# Minibinder mutations against small ribosomal subunit protein uS2

Target, small ribosomal subunit protein uS2: MRDLTIEELLDAGVHYGHQTSRWNPKMKPYILTSRGGIHIINLYKTKQMLEVAYEVTRQAAQKDATILFVGTKKQAKDVIREEAERAHVFYVCERWLGGMLTNFKTIRTSVQRLKELEKMKISGEYKSYTKKEVLKMEKEREKLERNLGGIKDMERLPDLVFLVDQKKEETAVREIKRVGAKLIALTDTNADPDPVDFVIPANDDALKSIRFITALIADAVIEGRQMAAPTSDWEQKEKEEKTEHKEEEKKE

Starting binder: QLEEYEAELRALLARLARLRRQYAEAGGTDPELARQIRETIRESAEVHEKLYIAKQEQERRERQ

Here is the predicted structure of the unmutated complex.
Amino acid sequence: MRDLTIEELLDAGVHYGHQTSRWNPKMKPYILTSRGGIHIINLYKTKQMLEVAYEVTRQAAQKDATILFVGTKKQAKDVIREEAERAHVFYVCERWLGGMLTNFKTIRTSVQRLKELEKMKISGEYKSYTKKEVLKMEKEREKLERNLGGIKDMERLPDLVFLVDQKKEETAVREIKRVGAKLIALTDTNADPDPVDFVIPANDDALKSIRFITALIADAVIEGRQMAAPTSDWEQKEKEEKTEHKEEEKKE
Amino acid sequence: QLEEYEAELRALLARLARLRRQYAEAGGTDPELARQIRETIRESAEVHEKLYIAKQEQERRERQ
């Protein structure tokens, strides 16, 4: 990870928490000051914990883990989609449907329907339906794409989830915990840090704060995949050597 | 001393918010406002550090 500065975190607005009357007392270790009616987040804690979250993400990506980005808040949804697409990970940005992880089989059925409608559209198969039928199918396809497009190719439950605004996404948090995935979350001063495996104490309202941190986590994915050895030259060479040797042992 | 650092940080962050509004209102290209924003961020980071260190020392003493 590049050297992260407190100035960058301040510039991004990471430090502004919620009003003191709306705080969760469990966030006390991450708050620098609570005077003046607004909490200021301790950015040295944010830096430290963001470095941990970055490294966890990099290692997961290096091992080809299934990674999901989640953020449905208005300020987050475009950032989540853009950064997940850049890092080639799955995402949920329109809304969290109850059961997306805990009822994954049913969700996969809806994903299959989305893929069927896409095939019909591309193949010209829509021409064999009435205009009314095509309108209905397009309406269905658009709804499925908005809700499920980001997990269309997610064939197994995620190993790691990055989430913006855990208070807004309480249902997602419960499901992530239920299925045993690891959770990295932007945890503002009004949220409960207990269910979060890798807390990032940060403002979860400002677009700059969300974008700055989401981009760093996406960078960690990209770095981890670049560090994942392709079937390395030595593995390919070893395979070729074993194939060429007539009397090689068959142990592998 | 903690109260002094807290007051100073709050004043700097309020100034930063004001400068950012002015910068956006001026079209986001005013180089003097950009310079003042960078300077205020630098000052805020310095006070943030002083406050963090002072709080760690206070917590250390209270655990004793």
């Amino acid at each position: 990870m590049r050297d992260l500065t407190i100035e960058e975190l301040l510039d991004a607005g990471v430090h502004y928490g919620h009003q003191t009357s709306r705080w969760n007392p469990k966030m006390k270790p991450y708050i620098l000051t609570s005077r003046g009616g607004i909490h200021i987040i301790n950015l040295y804690k944010t830096k430290q914990m963001l470095e941990v979250a970055y490294e966890v993400t990099r290692q997961a990506a290096q091992k080809d883990a299934t990674i999901l980005f989640v953020g449905t808040k208005k300020q987050a949804k475009d950032v989540i989609r853009e950064e997940a697409e850049r890092a080639h990970v799955f995402y949920v940005c329109e809304r969290w449907l109850g059961g997306m992880l805990t009822n994954f089989k049913t969700i996969r059925t809806s994903v299959q329907r989305l893929k069927e409608l896409e095939k019909m559209k591309i193949s010209g198969e829509y021409k064999s339906y009435t205009k009314k039928e095509v309108l209905k199918m397009e309406k269905e396809r658009e709804k499925l794409e908005r809700n499920l497009g980001g997990i269309k190719d997610m064939e197994r439950l995620p190993d790691l989830v990055f989430l913006v605004d855990q208070k807004k996404e309480e249902t997602a948090v419960r499901e992530i915990k239920r299925v045993g995935a690891k959770l990295i979350a932007l945890t503002d001063t009004n949220a409960d840090p207990d269910p979060v495996d890798f807390v990032i104490p940060a403002n979860d309202d400002a677009l700059k704060s969300i974008r700055f941190i989401t981009a760093l986590i996406a960078d960690a994915v990209i770095e981890g995949r670049q560090m994942a050895a392709p079937t390395s030259d030595w593995e390919q060479k070893e395979k070729e050597e074993k194939t060429e040797h007539k009397e090689e042992e068959k142990k592998e | 001393q903690l109260e002094e650092y807290e007051a100073e940080l709050r004043a700097l962050l309020a100034r930063l918010a004001r400068l950012r509004r002015q910068y956006a209102e001026a079209g986001g290209t005013d180089p003097e406002l950009a310079r003042q924003i960078r300077e205020t961020i630098r000052e805020s980071a310095e006070v943030h550090e002083k406050l963090y260190i002072a709080k760690q020392e206070q917590e250390r003493r209270e655990r004793q």

All structures and binding effects described here were computed, and none was measured.

## E49R

Binder E49, on helix 2, lay against target Y44. E49R ranked better than the starting design and became the running best. Arginine kept the same partner, so the contacts did not explain the gain.

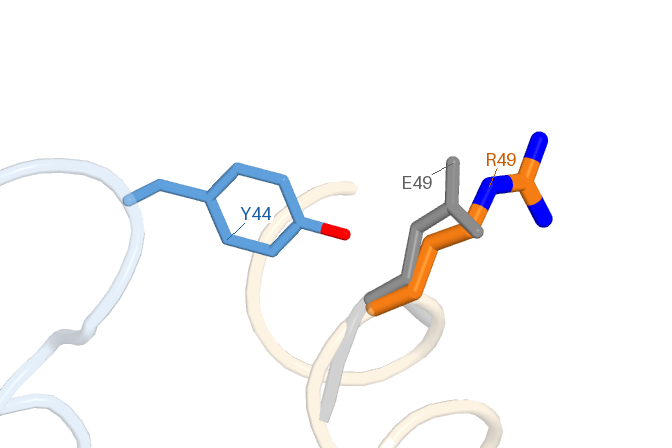
E49R beside target Y44, with the old side chain in gray, the new one in orange and the target in blue. Only one of the repeated predictions is pictured each time, with dashes for its possible hydrogen bonds; the discussion ignores those that don't recur across predictions.

## H48I+Y52F+K55I

On binder helix 2, H48 sat among target I6, L32, N42, L43 and Y44, and Y52 touched target N42 and Y44. H48 and K55 hydrogen-bonded to the target backbone at L43 and L32, respectively. The candidate ranked worse and was dropped. Binder I48 reached only target L10, L32 and Y44, while F52 and I55 kept their neighbors. Losing the backbone hydrogen bonds may have contributed.

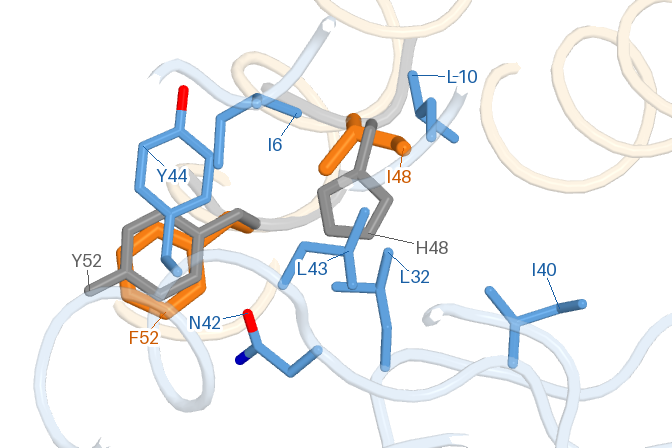
H48I+Y52F near target L32, N42, L43 and Y44.

## R10F+I41L+H48F

In the running best, R10 on helix 1 touched target G36, I41 on helix 2 met target E7 and D11, and H48 occupied the pocket around target L43. The calculation favored this combination, which was carried forward. Binder F10 spread over target T33, S34, R35 and I40, while L41 and F48 both added target L10. Broader nonpolar packing probably outweighed the lost histidine hydrogen bond, though no single mutation could be credited.

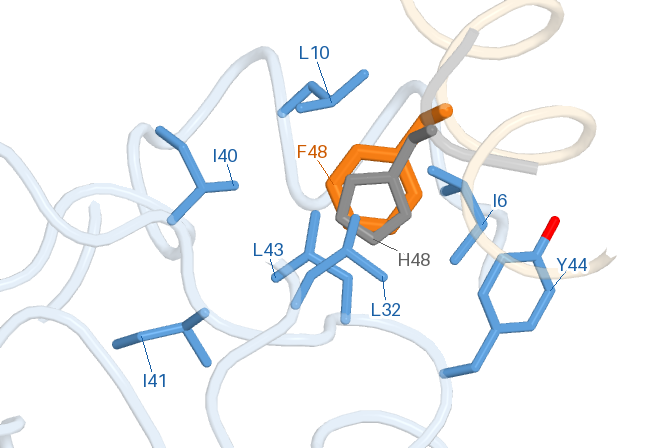
H48F among target I6, L10, L32, L43 and Y44.

## R20K+L41H+L51Q

Binder R20, on helix 1, formed a salt bridge with target D11. On helix 2, L41 covered target E7, L10 and D11, and L51 touched target L32 and T33. This candidate ranked far lower. Binder K20 kept the salt bridge, and H41 and Q51 hydrogen-bonded to target D11 and T33, respectively, but H41 lost E7 and L10. The added polar bonds apparently could not replace leucine packing.

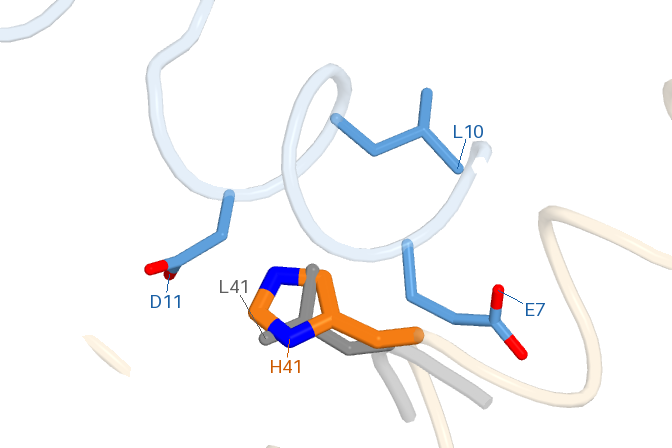
L41H beside target E7, L10 and D11.

## F10Q+L41N+F48L

Binder F10 covered target T33 to R35 and I40, L41 lay against the target helix carrying L10, and F48 filled the pocket. The calculation strongly disfavored these replacements. Binder Q10 retained only target R35, N41 bonded to the backbone of target E7 but lost L10, and L48 lost target I6 and N42. Thinner nonpolar coverage was the likely cost.

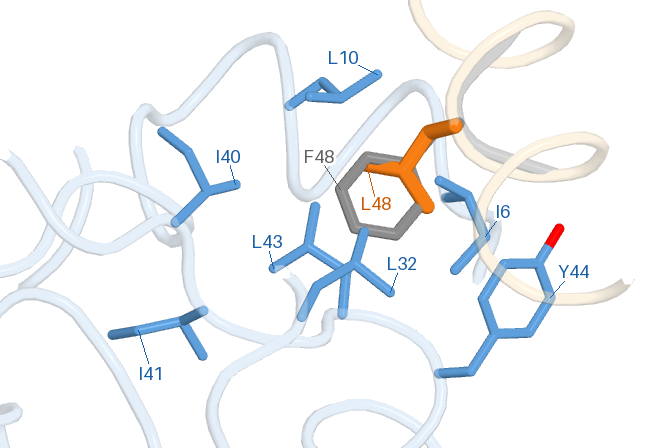
F48L among target I6, L10, L32 and Y44.

## A7Y+L41A+F48V

Binder A7, on helix 1, grazed target R35, while L41 and F48 both pressed against target L10. The candidate ranked much worse. Binder Y7 rested on R35, but A41 scarcely reached the target and V48 held only target I6 and Y44. The shorter side chains probably left gaps.

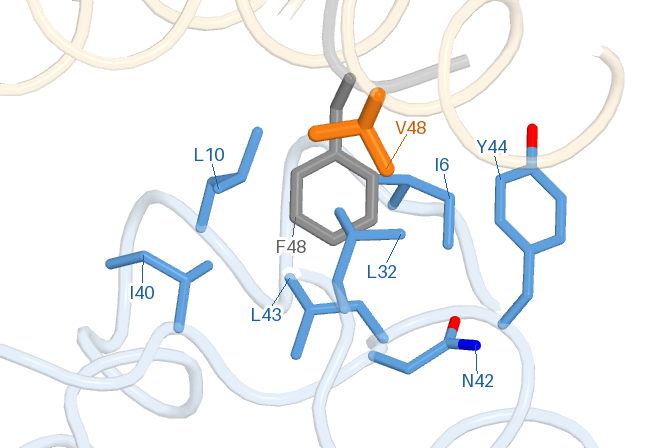
F48V with target I6, L10, L32 and Y44.

## E6Y+F48I+R49H

Binder E6, on helix 1, hydrogen-bonded to target T33, F48 spanned the pocket, and R49 touched target Y44. These mutations were predicted to be strongly deleterious. Binder H49 gained a hydrogen bond to Y44, but Y6 lost the one to T33 and I48 reached only target I6 and L10. Binder F10, L13 and L51 also shed contacts, suggesting a generally looser fit.

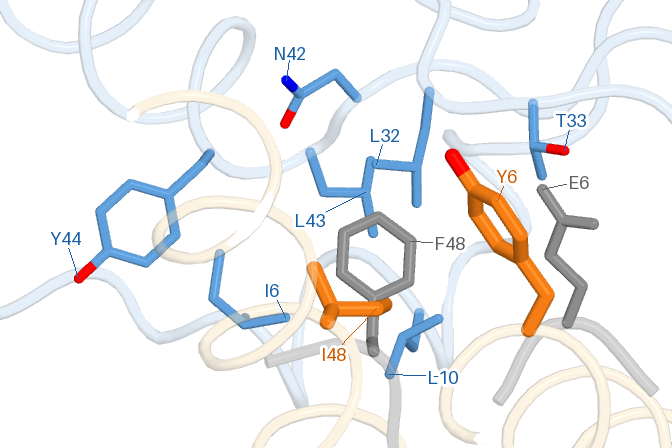
F48I and E6Y near target I6, L10, L32 and T33.

## F48W

Binder F48 contacted target I6, L10, L32, N42, L43 and Y44. F48W alone ranked lower than the running best. Tryptophan added target H15, I40 and I41 but lost I6, and binder E6, F10 and L41 each gave up some packing. The larger ring may have fitted only by displacing the rest of the interface.

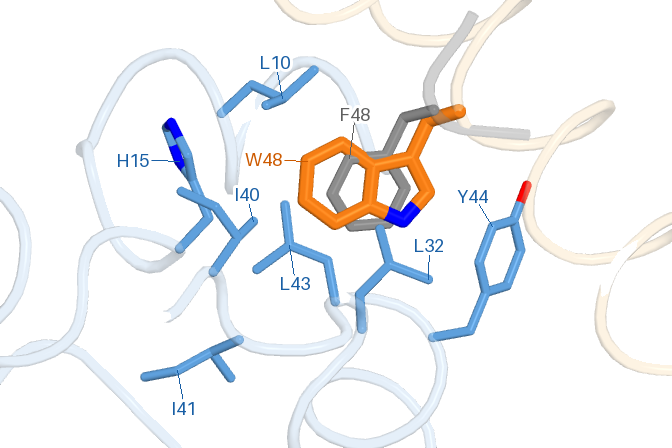
F48W among target L10, H15, I40, I41 and Y44.

## L13F+R20Y+L51V

Binder L13, on helix 1, touched target H15, R20 paired with target D11 close to the positive K208, and L51 met target L32 and T33. The combination was predicted to be beneficial and became the running best. Binder F13 bridged target L10, H15 and I40, Y20 hydrogen-bonded to D11, and V51 kept L32. Wider aromatic packing and relief of charge repulsion were both plausible causes, but their shares were not separated.

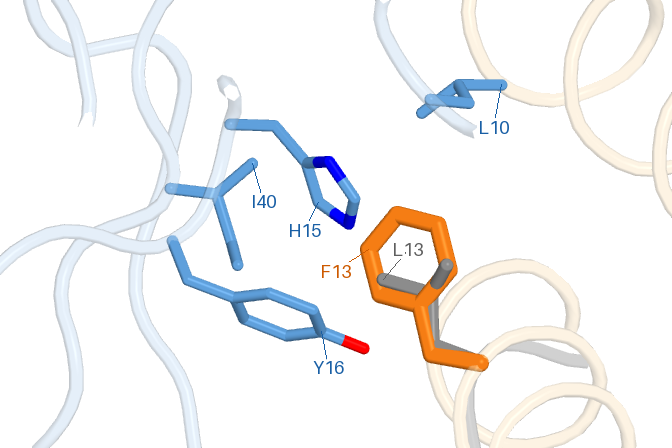
L13F beside target L10, H15, Y16 and I40.

## Y20Q+S44R+R49Y

Binder Y20 bonded to target D11, S44 on helix 2 brushed target L10, and R49 lay on target Y44. The candidate ranked far worse. Binder R44 met L10 and formed a salt bridge with D11, and Y49 kept Y44, but Q20 had no stable partner. Binder F13 and L41 both lost L10, and L41 also lost D11, so the arginine may have crowded them out.

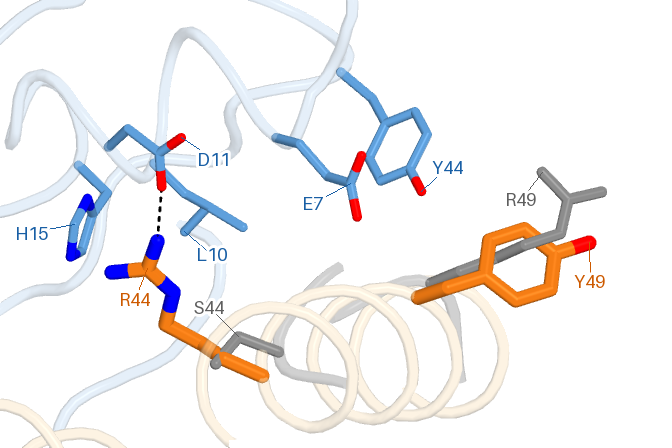
S44R+R49Y near target L10, D11 and Y44.

## F10E+L41Y+Y52D

Binder F10 rested on target T33, R35 and I40, L41 on target L10 and D11, and Y52 on target L32, N42 and Y44. This set was heavily disfavored by the calculation. No reliable binding arrangement emerged, so new contacts could not be assigned. Placing charges at packing sites and extra bulk at binder position 41 may have been too disruptive.

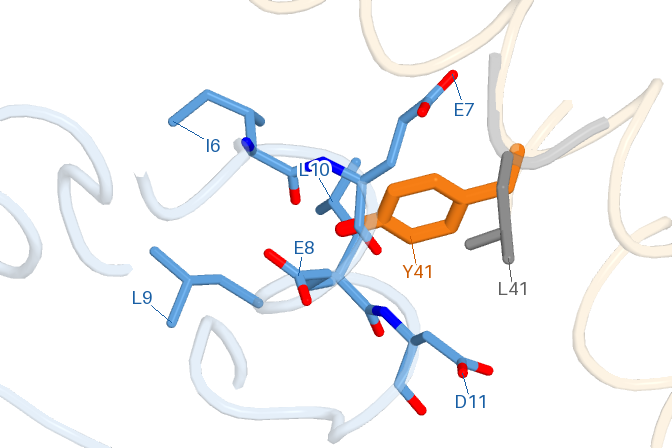
L41Y laid onto the earlier design's pose, beside target I6 through D11.

## E6D+F13Y+V51S

Binder E6 bonded to target T33, F13 covered target L10, H15 and I40, and V51 touched target L32. The candidate ranked much lower. Binder D6 preserved the hydrogen bond, but Y13 lost L10 and S51 only skimmed L32. Hydroxyl groups probably suited these nonpolar spots poorly.

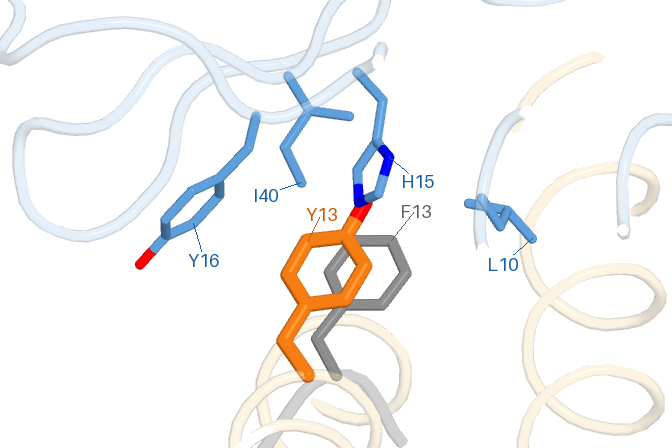
F13Y with target L10, H15, Y16 and I40.

## F13N

Binder F13 lay across target L10, H15 and I40. On its own, F13N was predicted to be highly deleterious. Asparagine lost all those partners and touched only target Y16, suggesting that this position depended on a substantial hydrophobic side chain.

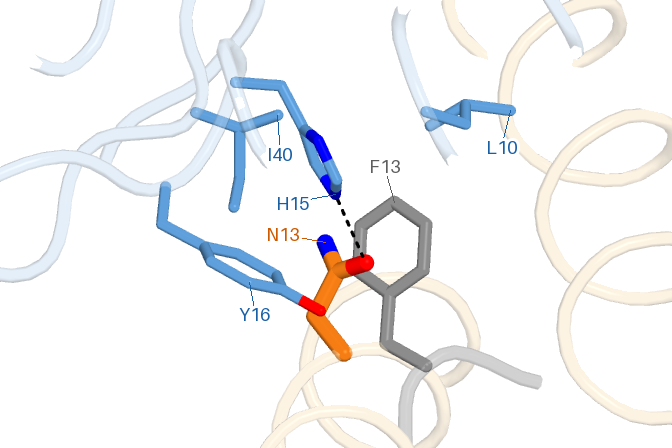
F13N near target L10, H15, Y16 and I40.

## E6L+F10H+Y52V

Binder E6 and F10 sat on the target strand around T33, while Y52 touched target L32, N42 and Y44. The combination was predicted to be about neutral, and the running best was retained. Binder L6 leaned on T33, H10 touched target R35 and bonded to the backbone of target S34, and V52 kept L32 and Y44. These positions seemed tolerant, although gains and losses could have cancelled.

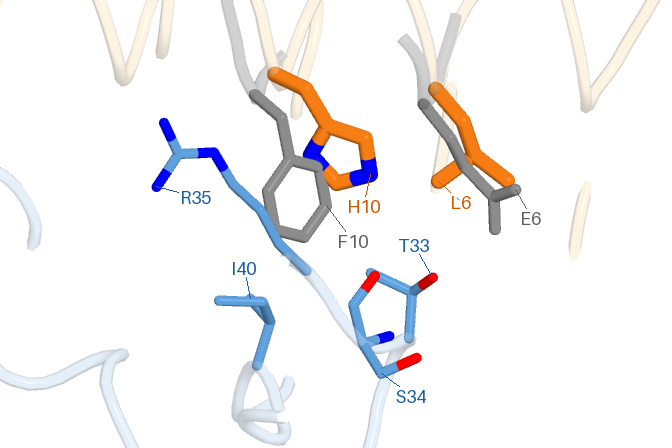
F10H and E6L beside target T33, S34, R35 and I40.

## F13Q+A45L+Y52W

Binder F13 contacted target L10, H15 and I40, A45 on helix 2 fitted against target I6 and E7, and Y52 met target L32, N42 and Y44. The calculation strongly disfavored the candidate. Binder Q13 touched only target Y16, L45 exchanged E7 for L10, and W52 lost N42. Binder F48 and R49 also lost contacts. The resemblance to F13N implicated the missing ring, though added bulk on helix 2 may have shifted the binder too.

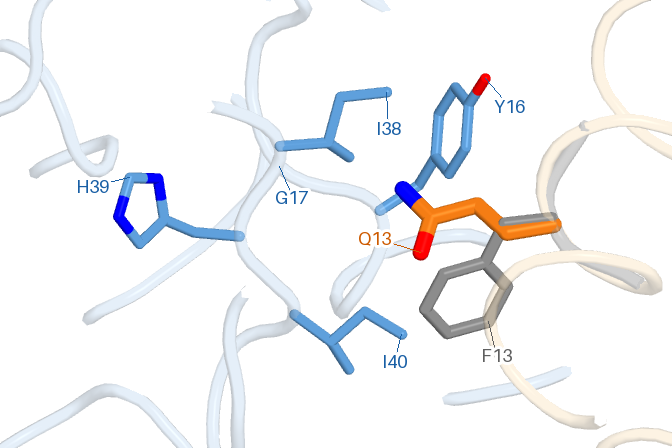
F13Q near target Y16, I38 and I40, with the old binder laid onto the new pose.

## Y20R+L41I+F48A

Binder Y20 bonded to target D11, L41 touched target L10 and D11, and F48 filled the pocket. This candidate ranked far lower. Binder R20 restored the D11 salt bridge but again approached target K208, binder I41 traded L10 for target E7, and A48 merely brushed target Y44. The emptied pocket was probably a major cost.

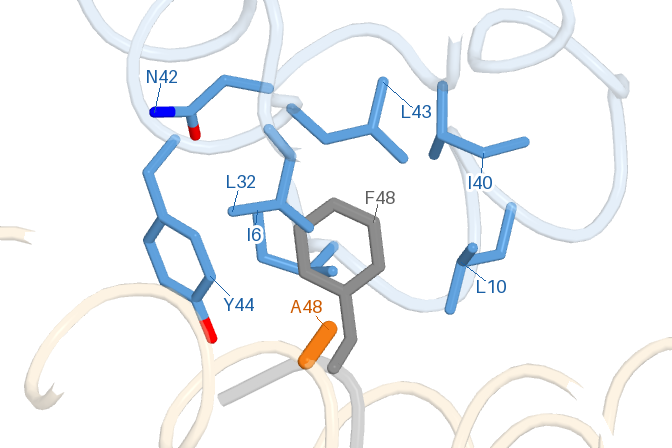
F48A among target I6, L10, L32, L43 and Y44.

## L16R+F48Y+Y52V

Binder L16, on helix 1, had no consistent target partner, F48 occupied the pocket, and Y52 lay beside it on target L32, N42 and Y44. The mutations ranked much worse. Binder R16 formed a salt bridge with target D11, and Y48 hydrogen-bonded to the backbone of target I41 and L43. However, Y48 and V52 lost N42, and binder A45 and R49 lost target I6 and Y44, respectively. Since Y52V had appeared in a neutral candidate, the buried hydroxyl or the new arginine seemed the likelier cause.

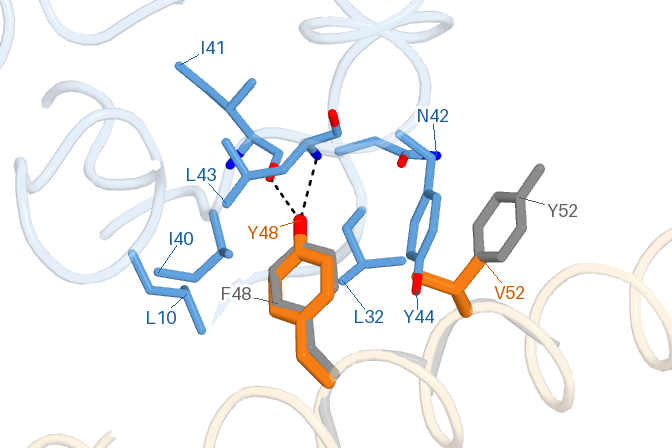
F48Y+Y52V with target L32, I41, L43 and Y44.

## R10F+L13F+R20Y+I41L+H48F+E49R+L51V

The best design overall carried these mutations. It ranked far better than the start, and its interface was predicted with confidence.

Final binder: QLEEYEAELFALFARLARLYRQYAEAGGTDPELARQIRETLRESAEVFRKVYIAKQEQERRERQ

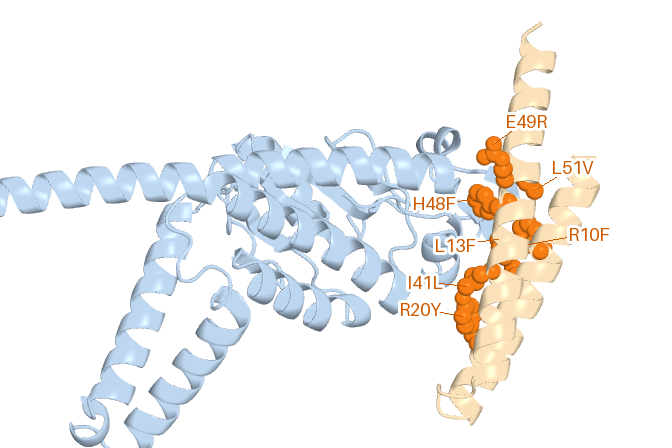
The final complex, with the target in pale blue, the binder in pale orange and the mutated side chains as orange spheres.

The predictions favored a hydrophobic core of binder F13, L41 and F48 converging on target L10. Single mutations supported phenylalanine over asparagine at position 13 and over tryptophan at 48, while support for leucine at 41 came only from combinations. Around that core, they favored arginine over glutamate at binder position 49 and, within a combination, an uncharged tyrosine at 20 bonding to target D11. Small nonpolar residues remained at binder positions 45 and 51, whereas 6, 10 and 52 appeared more adaptable.

Disfavored candidates put polar side chains in the core, shrank or enlarged binder F48, or added arginine near target D11. New hydrogen bonds and salt bridges did not make up for lost core packing in these predictions.